# Design review: an antibody Fv against a bacterial DUF5615 domain-containing protein

The starting design was an antibody Fv modelled across a partly helical, positively charged face of a bacterial DUF5615 domain-containing protein. All structures were computed, and every verdict on binding was a prediction from the modelled interface, with nothing measured.

Target: MKILFDEDVPWKLFRWFPHHDVQSVVGREWGGVKNGALLQLIEQEGFDVFLTGDKNMSDQQRLSGRPFAVLVLSAINWPVIRPHVSKRVAAIESSGPGTVTVVECGEFQKRRR

Starting design: VH: EVQLLESGGGLVQPGGSLRLSCAASGFTFSGLFMSWVRQAPGKGLELVSDILSDDYGTATYYSDSVKDRFTISRDDSKNTLYLQMNSLRAEDTAVYYCTVETDDDDVYWGQGTLVTVSS VL: DIQLTQSPSSLSASVGDRVTITCRASQSSSSSDGGEAHWYQQKPGKAPKLLIYRTSTLQSGVPSRFSGSGSGTDFTLTISSLQPEDFATYYCQHLGSGHGTFGGGTKVEIK

Predicted structure:
Amino acid sequence: MKILFDEDVPWKLFRWFPHHDVQSVVGREWGGVKNGALLQLIEQEGFDVFLTGDKNMSDQQRLSGRPFAVLVLSAINWPVIRPHVSKRVAAIESSGPGTVTVVECGEFQKRRR
Amino acid sequence: EVQLLESGGGLVQPGGSLRLSCAASGFTFSGLFMSWVRQAPGKGLELVSDILSDDYGTATYYSDSVKDRFTISRDDSKNTLYLQMNSLRAEDTAVYYCTVETDDDDVYWGQGTLVTVSS
Amino acid sequence: DIQLTQSPSSLSASVGDRVTITCRASQSSSSSDGGEAHWYQQKPGKAPKLLIYRTSTLQSGVPSRFSGSGSGTDFTLTISSLQPEDFATYYCQHLGSGHGTFGGGTKVEIK
């Protein structure tokens, strides 16, 4: 899959996708692009998945007609989500075009040492 | 502080096997991204393999040059990373480095262990 | 897989010079855009040391004369005023779809 990480997604997550093409909004220099224009760029560049922590994306509905999935992370703090990422990789890999899904990644009630 | 120490290198004949170890100290090993990187004499750096684990699963990667011959593994209770190398070839001759990427966005390297594959 | 072409393969410069090393990701059309890169310094007989994390973030303890930049397929390491201790070989490592492929290295010699 061709996967785009939004600016707020911890980049270290890409380590869990060793067989996918992972790129970032930062690496593309698309920072500051408004959501409507960003969604158009994602489509034009042939991405399969857009991964974001922006919960407003889950409420911005017209995504069902697009040729890519939008996945909204429930948490973006890396130490919080690091222990739980592998459980969610399958959900990300199985996402379908035109879907908007909240991915419960890093559901930690309390970080324990 | 953060220390990585490779061991298990040596001289081996083509077709032979070796197991490399990387003992880690001075940090919490569990859950960190770790790699084996090799450097043939007088040559550049080459990624060999990666491993990443969390509480629920493990992801590994192998370069095409070592796929199906080398196996990366880790024992978090012993704070140790391993590389099992089978069907060794002359082109596998290199210094093998262990690396770790920390949550503080740093990458540490061991001093390396030399593997020589020669008849 | 990504190929990284690093240039130049070697260079000679005087103390105080501005030095620029480039790294270009190519091959596998999906990997030619949107990636990132680490930069490492390696001195003879020593393991590599991370200088730049994710294209542009300077590591703690690394002198401010080192900087990284780049976008898309092209990444640059700059040494703004070369010092005698900067004699070393420098490597880029692609991040993302390339899965940590290294460039061929650039040997920097001080005149």

Heavy- and light-chain residues carry the prefixes H: and L:, while target residues have none. Numbering is sequential along each chain.

CDR-H3 presented H:Glu101, H:Asp103 and H:Asp105 to the basic residues Lys12, Arg15 and Arg82. CDR-H2 lay against Arg15 and Trp16 and followed the stretch from Pro83 to Lys87. The light chain met Trp11 and the segment from Asp21 to Glu29. Each candidate was built from, and compared with, the best design at that point, called the parent sequence.

## 1. H:Leu32→Ala and H:Gly57→Thr

H:Leu32 in CDR-H1 had rested against Arg82, and the backbone of H:Gly57 in CDR-H2 had hydrogen-bonded to Ser86. Predicted binding was improved, and this candidate became the parent sequence.

The alanine made no lasting contact, and H:Gly31 lost its backbone bond to Arg82, but the threonine settled against Trp16 and Ser86. That added packing probably outweighed the losses, although neither replacement was tested alone.

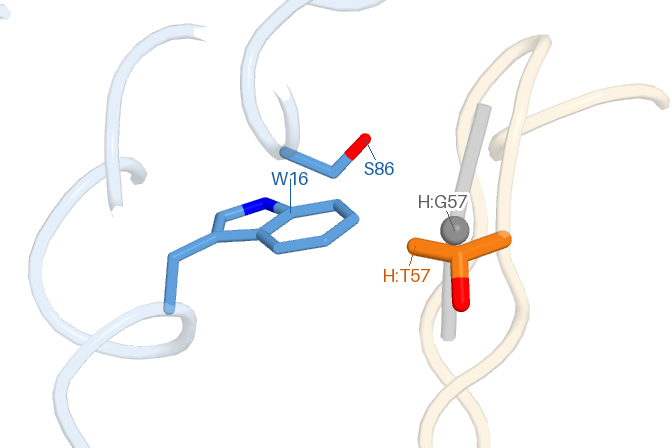
H:Gly57→Thr beside Trp16 and Ser86, with the old residue gray, the new side chain orange and target residues blue. Dashes in these pictures mark polar contacts in a single prediction; some don't hold up in repeat predictions, and the text doesn't count them.

## 2. H:Asp55→Trp, H:Tyr56→Ala and L:Leu95→Tyr

H:Asp55 had shared a backbone hydrogen bond with Pro83, H:Tyr56 had hydrogen-bonded to His84 and leaned on Lys87, and L:Leu95 in CDR-L3 had touched Trp11. The modelled interaction got much weaker.

The tryptophan met His84 without the Pro83 bond, the alanine only grazed Ser86, and H:Asp103 lost Trp78. The new tyrosine added contact with Phe14, so the disrupted CDR-H2 bonds seemed the likelier cause.

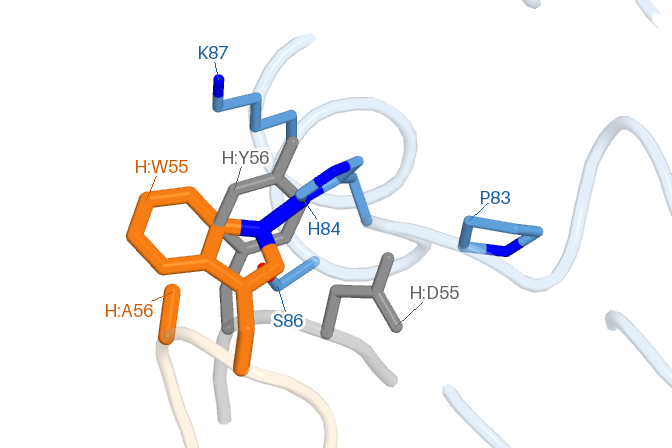
H:Asp55→Trp and H:Tyr56→Ala with Pro83, His84, Ser86 and Lys87.

## 3. H:Tyr56→Glu and H:Glu101→Asp

H:Tyr56 had engaged His84 and Lys87, while H:Glu101 had formed salt bridges with Lys12 and Arg15. Predicted binding was essentially unchanged, so the parent sequence stayed.

H:Glu56 kept the His84 hydrogen bond and paired with the charge of Lys87. The shorter H:Asp101 held Lys12 but no longer bridged to Arg15. Gain and loss may have cancelled.

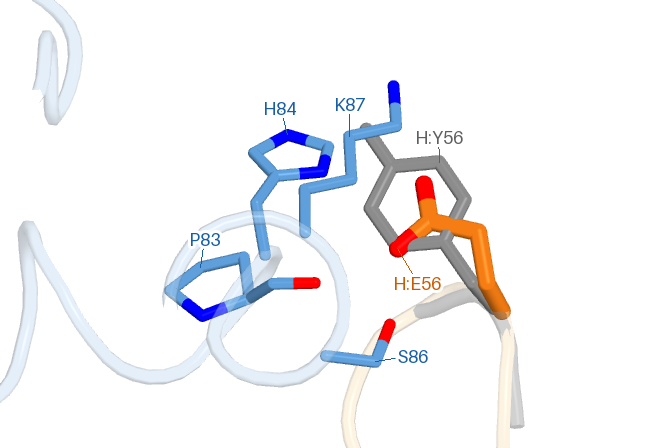
H:Tyr56→Glu near Pro83, His84, Ser86 and Lys87.

## 4. H:Gly31→Ser and H:Asp54→Met

H:Gly31 had only brushed Arg82, whereas H:Asp54 had hydrogen-bonded to the Ser86 side chain and the backbone of Val85 and Ser86. The pair was predicted to be severely damaging.

The complex could not be modelled reliably, leaving the new contacts unknown. Methionine cannot reproduce a carboxylate's hydrogen bonds to backbone amides, which made it the stronger suspect.

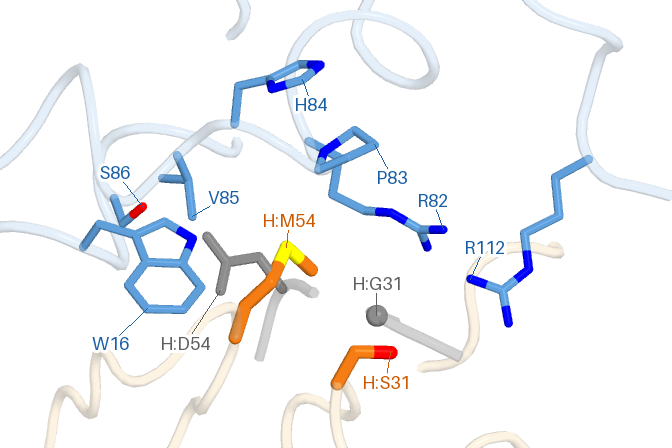
H:Asp54→Met and H:Gly31→Ser with Trp16, Arg112 and the stretch from Arg82 to Ser86.

## 5. H:Ser30→Gly, H:Tyr56→Asn and L:Leu95→Phe

H:Ser30 had bonded to Arg82 through its backbone, H:Tyr56 had contacted His84 and Lys87, and L:Leu95 had lain against Trp11. These replacements were predicted to be tolerated but brought no clear gain and were not kept.

Glycine preserved the backbone bond, asparagine preserved the His84 bond, and phenylalanine reached both Trp11 and Phe14. Hydrogen bonding thus appeared to matter more at H:56 than an aromatic ring.

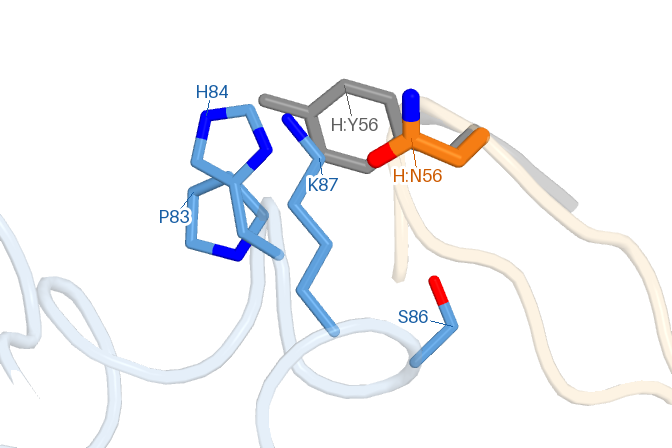
H:Tyr56→Asn alongside Pro83, His84, Ser86 and Lys87.

## 6. H:Val107→Asp

H:Val107, in CDR-H3, had made no persistent contact with the target. The modelled interaction stayed about as strong, and the parent sequence was retained. The aspartate also found no partner, presumably lying too far away for its charge to help.

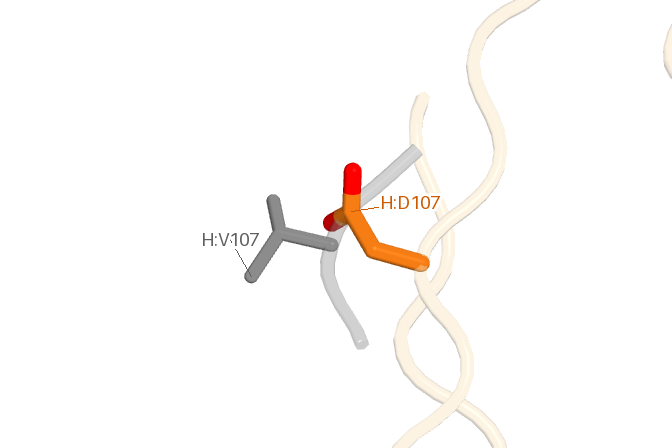
H:Val107→Asp, with no target residue near enough to be drawn.

## 7. H:Phe33→Leu, H:Leu52→Phe and L:Gly98→Leu

H:Phe33 had pressed against Arg15, H:Leu52 had met Arg15 and Trp16, and L:Gly98 had skimmed Phe14. The candidate was predicted to bind worse.

Both new heavy-chain residues kept those partners, while L:Leu98 had none. The Fv shifted, however, and H:Asp54 traded Pro83 and Val85 for bonds to Trp16 and Arg82. This displacement may explain the decline, though it could not be assigned to one replacement.

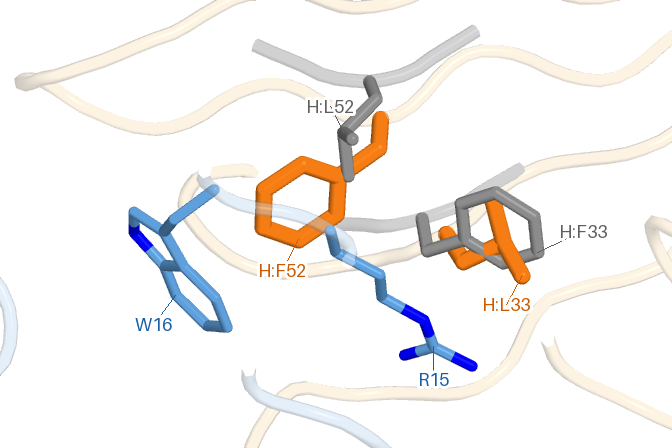
H:Leu52→Phe and H:Phe33→Leu at Arg15 and Trp16, with the old binder overlaid on the new pose.

## 8. H:Ser53→Phe, H:Glu101→Gly and H:Asp103→Met

H:Ser53 had been in slight contact with Trp16. H:Glu101 had paired with Lys12 and Arg15, and H:Asp103 had paired with Arg82 and hydrogen-bonded to Trp78. Predicted binding was greatly reduced.

No dependable arrangement of the complex emerged. Removing two acids that faced basic residues was a plausible cause, though the bulky phenylalanine may have contributed.

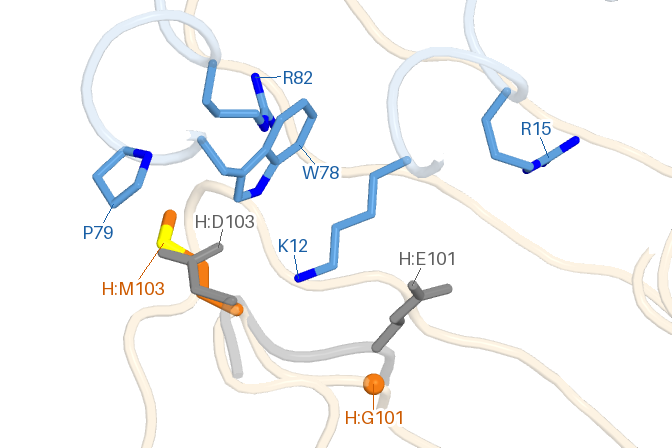
H:Asp103→Met and H:Glu101→Gly with Lys12, Arg15, Trp78, Pro79 and Arg82.

## 9. H:Phe33→Lys, H:Thr102→Val and L:Ser97→Gln

H:Phe33 had lain against Arg15, the H:Thr102 backbone had bonded to Lys12, and L:Ser97 had no stable partner in the parent sequence. This candidate was predicted to bind far worse.

Its placement on the target was too uncertain to read contacts from. Repulsion between the new lysine and Arg15 offered one possible explanation.

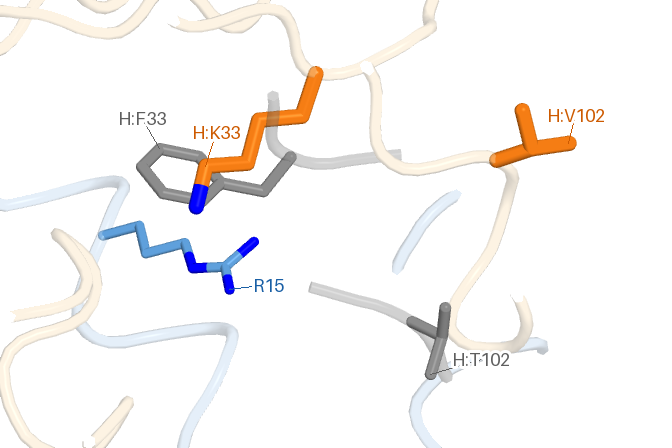
H:Phe33→Lys and H:Thr102→Val, shown with Arg15.

## 10. L:His99→Tyr

L:His99 in CDR-L3 had made only glancing contact with Pro18. The replacement was predicted to be tolerated, without benefit, and was set aside. H:Glu101 gained a hydrogen bond to Trp11, but the tyrosine held nothing consistently, suggesting a peripheral position.

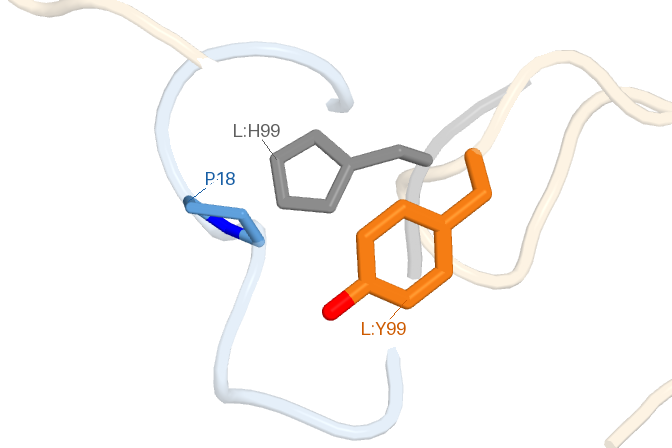
L:His99→Tyr near Pro18.

## 11. H:Val107→Asp, L:Thr55→Ile and L:Gly96→Ala

Neither H:Val107 nor L:Thr55 in CDR-L2 had engaged the target steadily, and L:Gly96 had just reached Phe14. The modelled interaction got stronger, and all three replacements were carried forward.

The isoleucine made hydrophobic contact with Val26, which L:Glu36 now also touched, while the other new residues found no partner. Since H:Val107→Asp alone had been neutral, the isoleucine was the likeliest contributor, though the alanine could have shaped its loop.

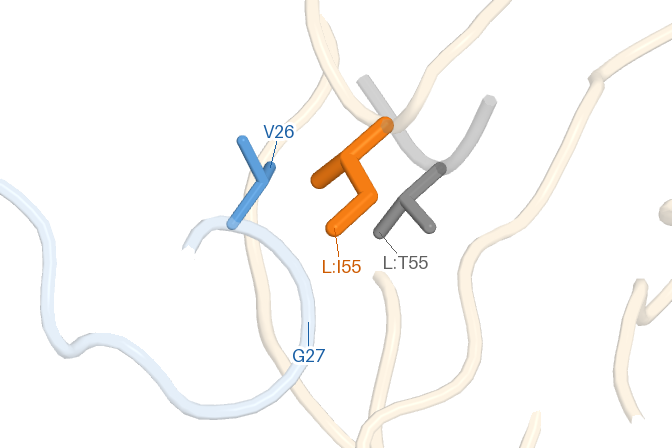
L:Thr55→Ile beside Val26 and Gly27.

## 12. H:Leu52→Val and L:Ser32→Glu

H:Leu52 had sat against Arg15 and Trp16, while L:Ser32 in CDR-L1 had lacked a regular partner. Predicted binding was reduced.

Valine kept both neighbours and the glutamate grazed Gln23, but H:Ser53 lost its backbone bond to Arg82, and H:Asp54 lost packing with Pro83 and Val85. The shorter, β-branched valine may have seated CDR-H2 less well.

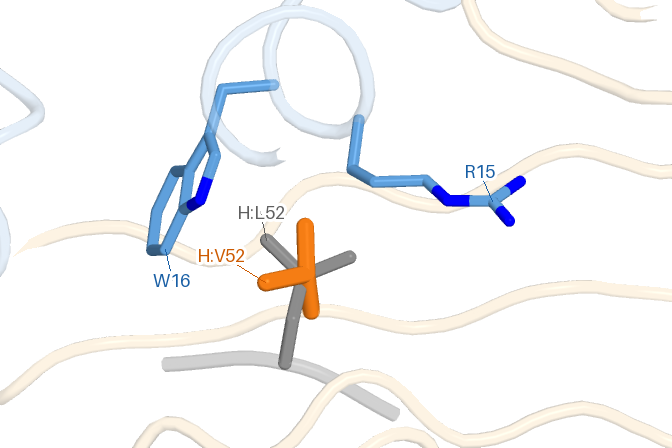
H:Leu52→Val against Arg15 and Trp16.

## 13. H:Ser30→Asp, H:Phe33→Met and L:His38→Gln

H:Ser30 had by now only brushed Arg82, H:Phe33 had rested on Arg15, and L:His38 had no lasting contact. The set was predicted to be advantageous and entered the parent sequence.

The H:Asp30 backbone bonded to Arg82, the methionine skimmed Lys12, and the glutamine stayed unengaged. Salt bridges appeared from H:Asp50 to Arg15 and from H:Asp55 to Arg82, while H:Thr102 lost its Lys12 bond. Better charge pairing around the replaced residues may have supplied the gain.

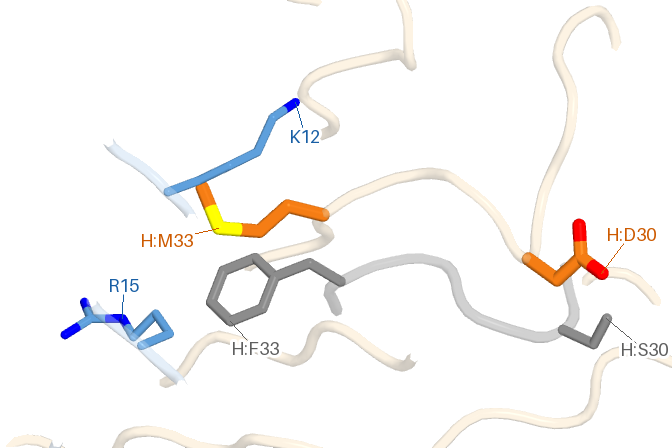
H:Phe33→Met and H:Ser30→Asp with Lys12 and Arg15.

## 14. H:Asp103→Val, L:Gly34→Thr and L:Ala96→Leu

H:Asp103 had touched Pro79, L:Gly34 had shared a backbone hydrogen bond with Ser24, and L:Ala96 had lightly met Trp11, Phe14 and Arg15. The modelled interaction became far weaker.

The leucine reached Phe14 and Val22 through Ser24, but the valine made only faint contacts. The threonine met Gln23 without the Ser24 bond, and L:Ser30 lost its bonds to Asp21 and Gln23. Added bulk probably unseated CDR-L1, and losing an acid may have compounded the harm.

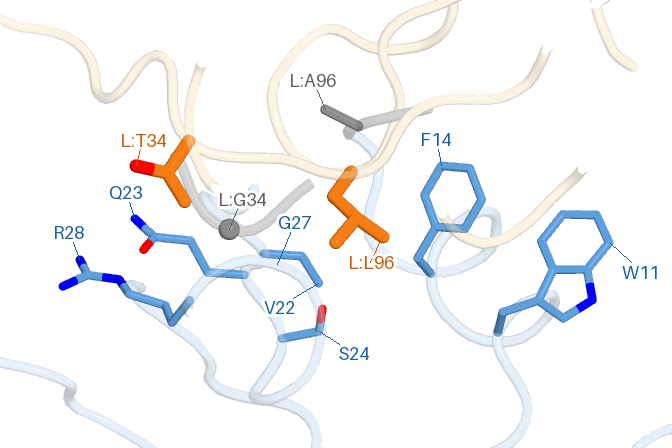
L:Gly34→Thr and L:Ala96→Leu among residues including Phe14, Val22, Gln23 and Ser24.

## 15. H:Tyr56→Leu, L:Asp33→Glu and L:Gly34→Glu

H:Tyr56 had held His84 and Lys87, L:Asp33 had lightly touched Gln23 and Arg28, and L:Gly34 had bonded to Ser24. The candidate was predicted to bind worse.

Leucine lost the His84 bond, L:Glu33 found no partner, and L:Glu34 exchanged the Ser24 bond for contact with Gln23, as threonine had. The missing hydrogen bonds likely outweighed a regained salt bridge between H:Asp103 and Arg82.

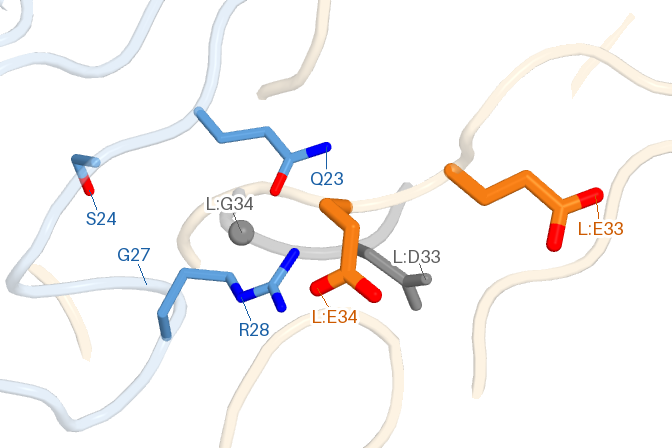
L:Gly34→Glu and L:Asp33→Glu with Gln23, Ser24, Gly27 and Arg28.

## 16. H:Leu52→Trp

In the parent sequence, H:Leu52 had contacted Lys12, Trp16 and Trp78. Predicted binding was improved by this single replacement, which was kept.

The tryptophan lay against Arg15 and Trp16, where a broad indole could suit both a cationic and an aromatic neighbour. H:Met33 met Arg15, and H:Thr102 and H:Asp103 recovered their hydrogen bonds to Lys12 and Trp78, respectively. These gains apparently outweighed losses that included the H:Asp55 salt bridge.

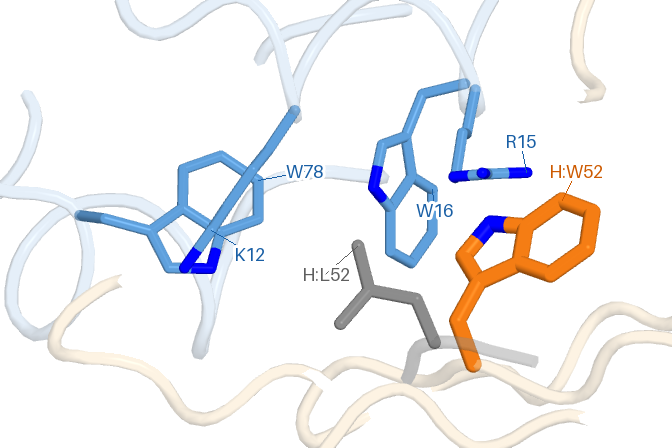
H:Leu52→Trp with Lys12, Arg15, Trp16 and Trp78.

## The resulting design

Candidate 16 was the best overall, with a confidently modelled interface and much stronger predicted binding than the start. It carried H:Ser30→Asp, H:Leu32→Ala, H:Phe33→Met, H:Leu52→Trp, H:Gly57→Thr, H:Val107→Asp, L:His38→Gln, L:Thr55→Ile and L:Gly96→Ala.

Final design: VH: EVQLLESGGGLVQPGGSLRLSCAASGFTFDGAMMSWVRQAPGKGLELVSDIWSDDYTTATYYSDSVKDRFTISRDDSKNTLYLQMNSLRAEDTAVYYCTVETDDDDDYWGQGTLVTVSS VL: DIQLTQSPSSLSASVGDRVTITCRASQSSSSSDGGEAQWYQQKPGKAPKLLIYRISTLQSGVPSRFSGSGSGTDFTLTISSLQPEDFATYYCQHLASGHGTFGGGTKVEIK

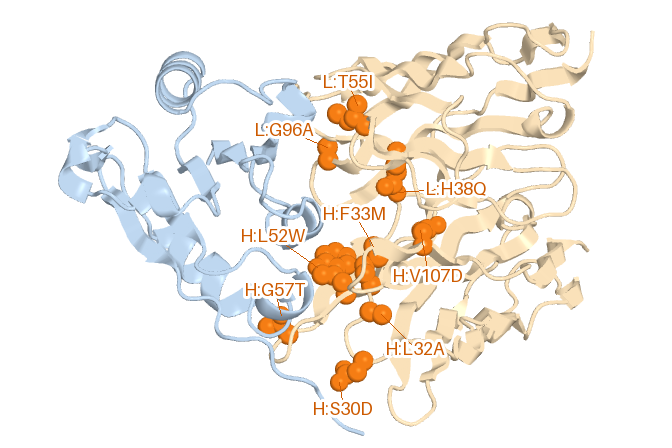
The whole final complex, with the target pale blue, the binder pale orange and side chains that differ from the start as orange spheres.

## What the target wanted from a binder

The predictions favored acids facing the basic patch: H:Asp50 at Arg15, H:Asp103 at Arg82, and H:Glu101 and H:Asp105 at Lys12. Along Pro83 to Lys87, they favored H:Asp54 as a hydrogen-bonding anchor and a residue at H:56 able to bond to His84, whether tyrosine, glutamate or asparagine.

Tryptophan at H:52, against Arg15 and Trp16, was the only predicted gain isolated to one replacement. Hydrophobicity alone did not seem sufficient, since candidates with valine or phenylalanine there fared worse. Methionine at H:33 and isoleucine at L:55, beside Val26, were favored within combinations, and glycine at L:34 preserved the backbone bond to Ser24.

On the less certain evidence of grouped replacements, the predictions argued against nonpolar residues at H:54, H:56 or H:103, lysine at H:33, and larger side chains at H:55 or L:34 that cost backbone hydrogen bonds.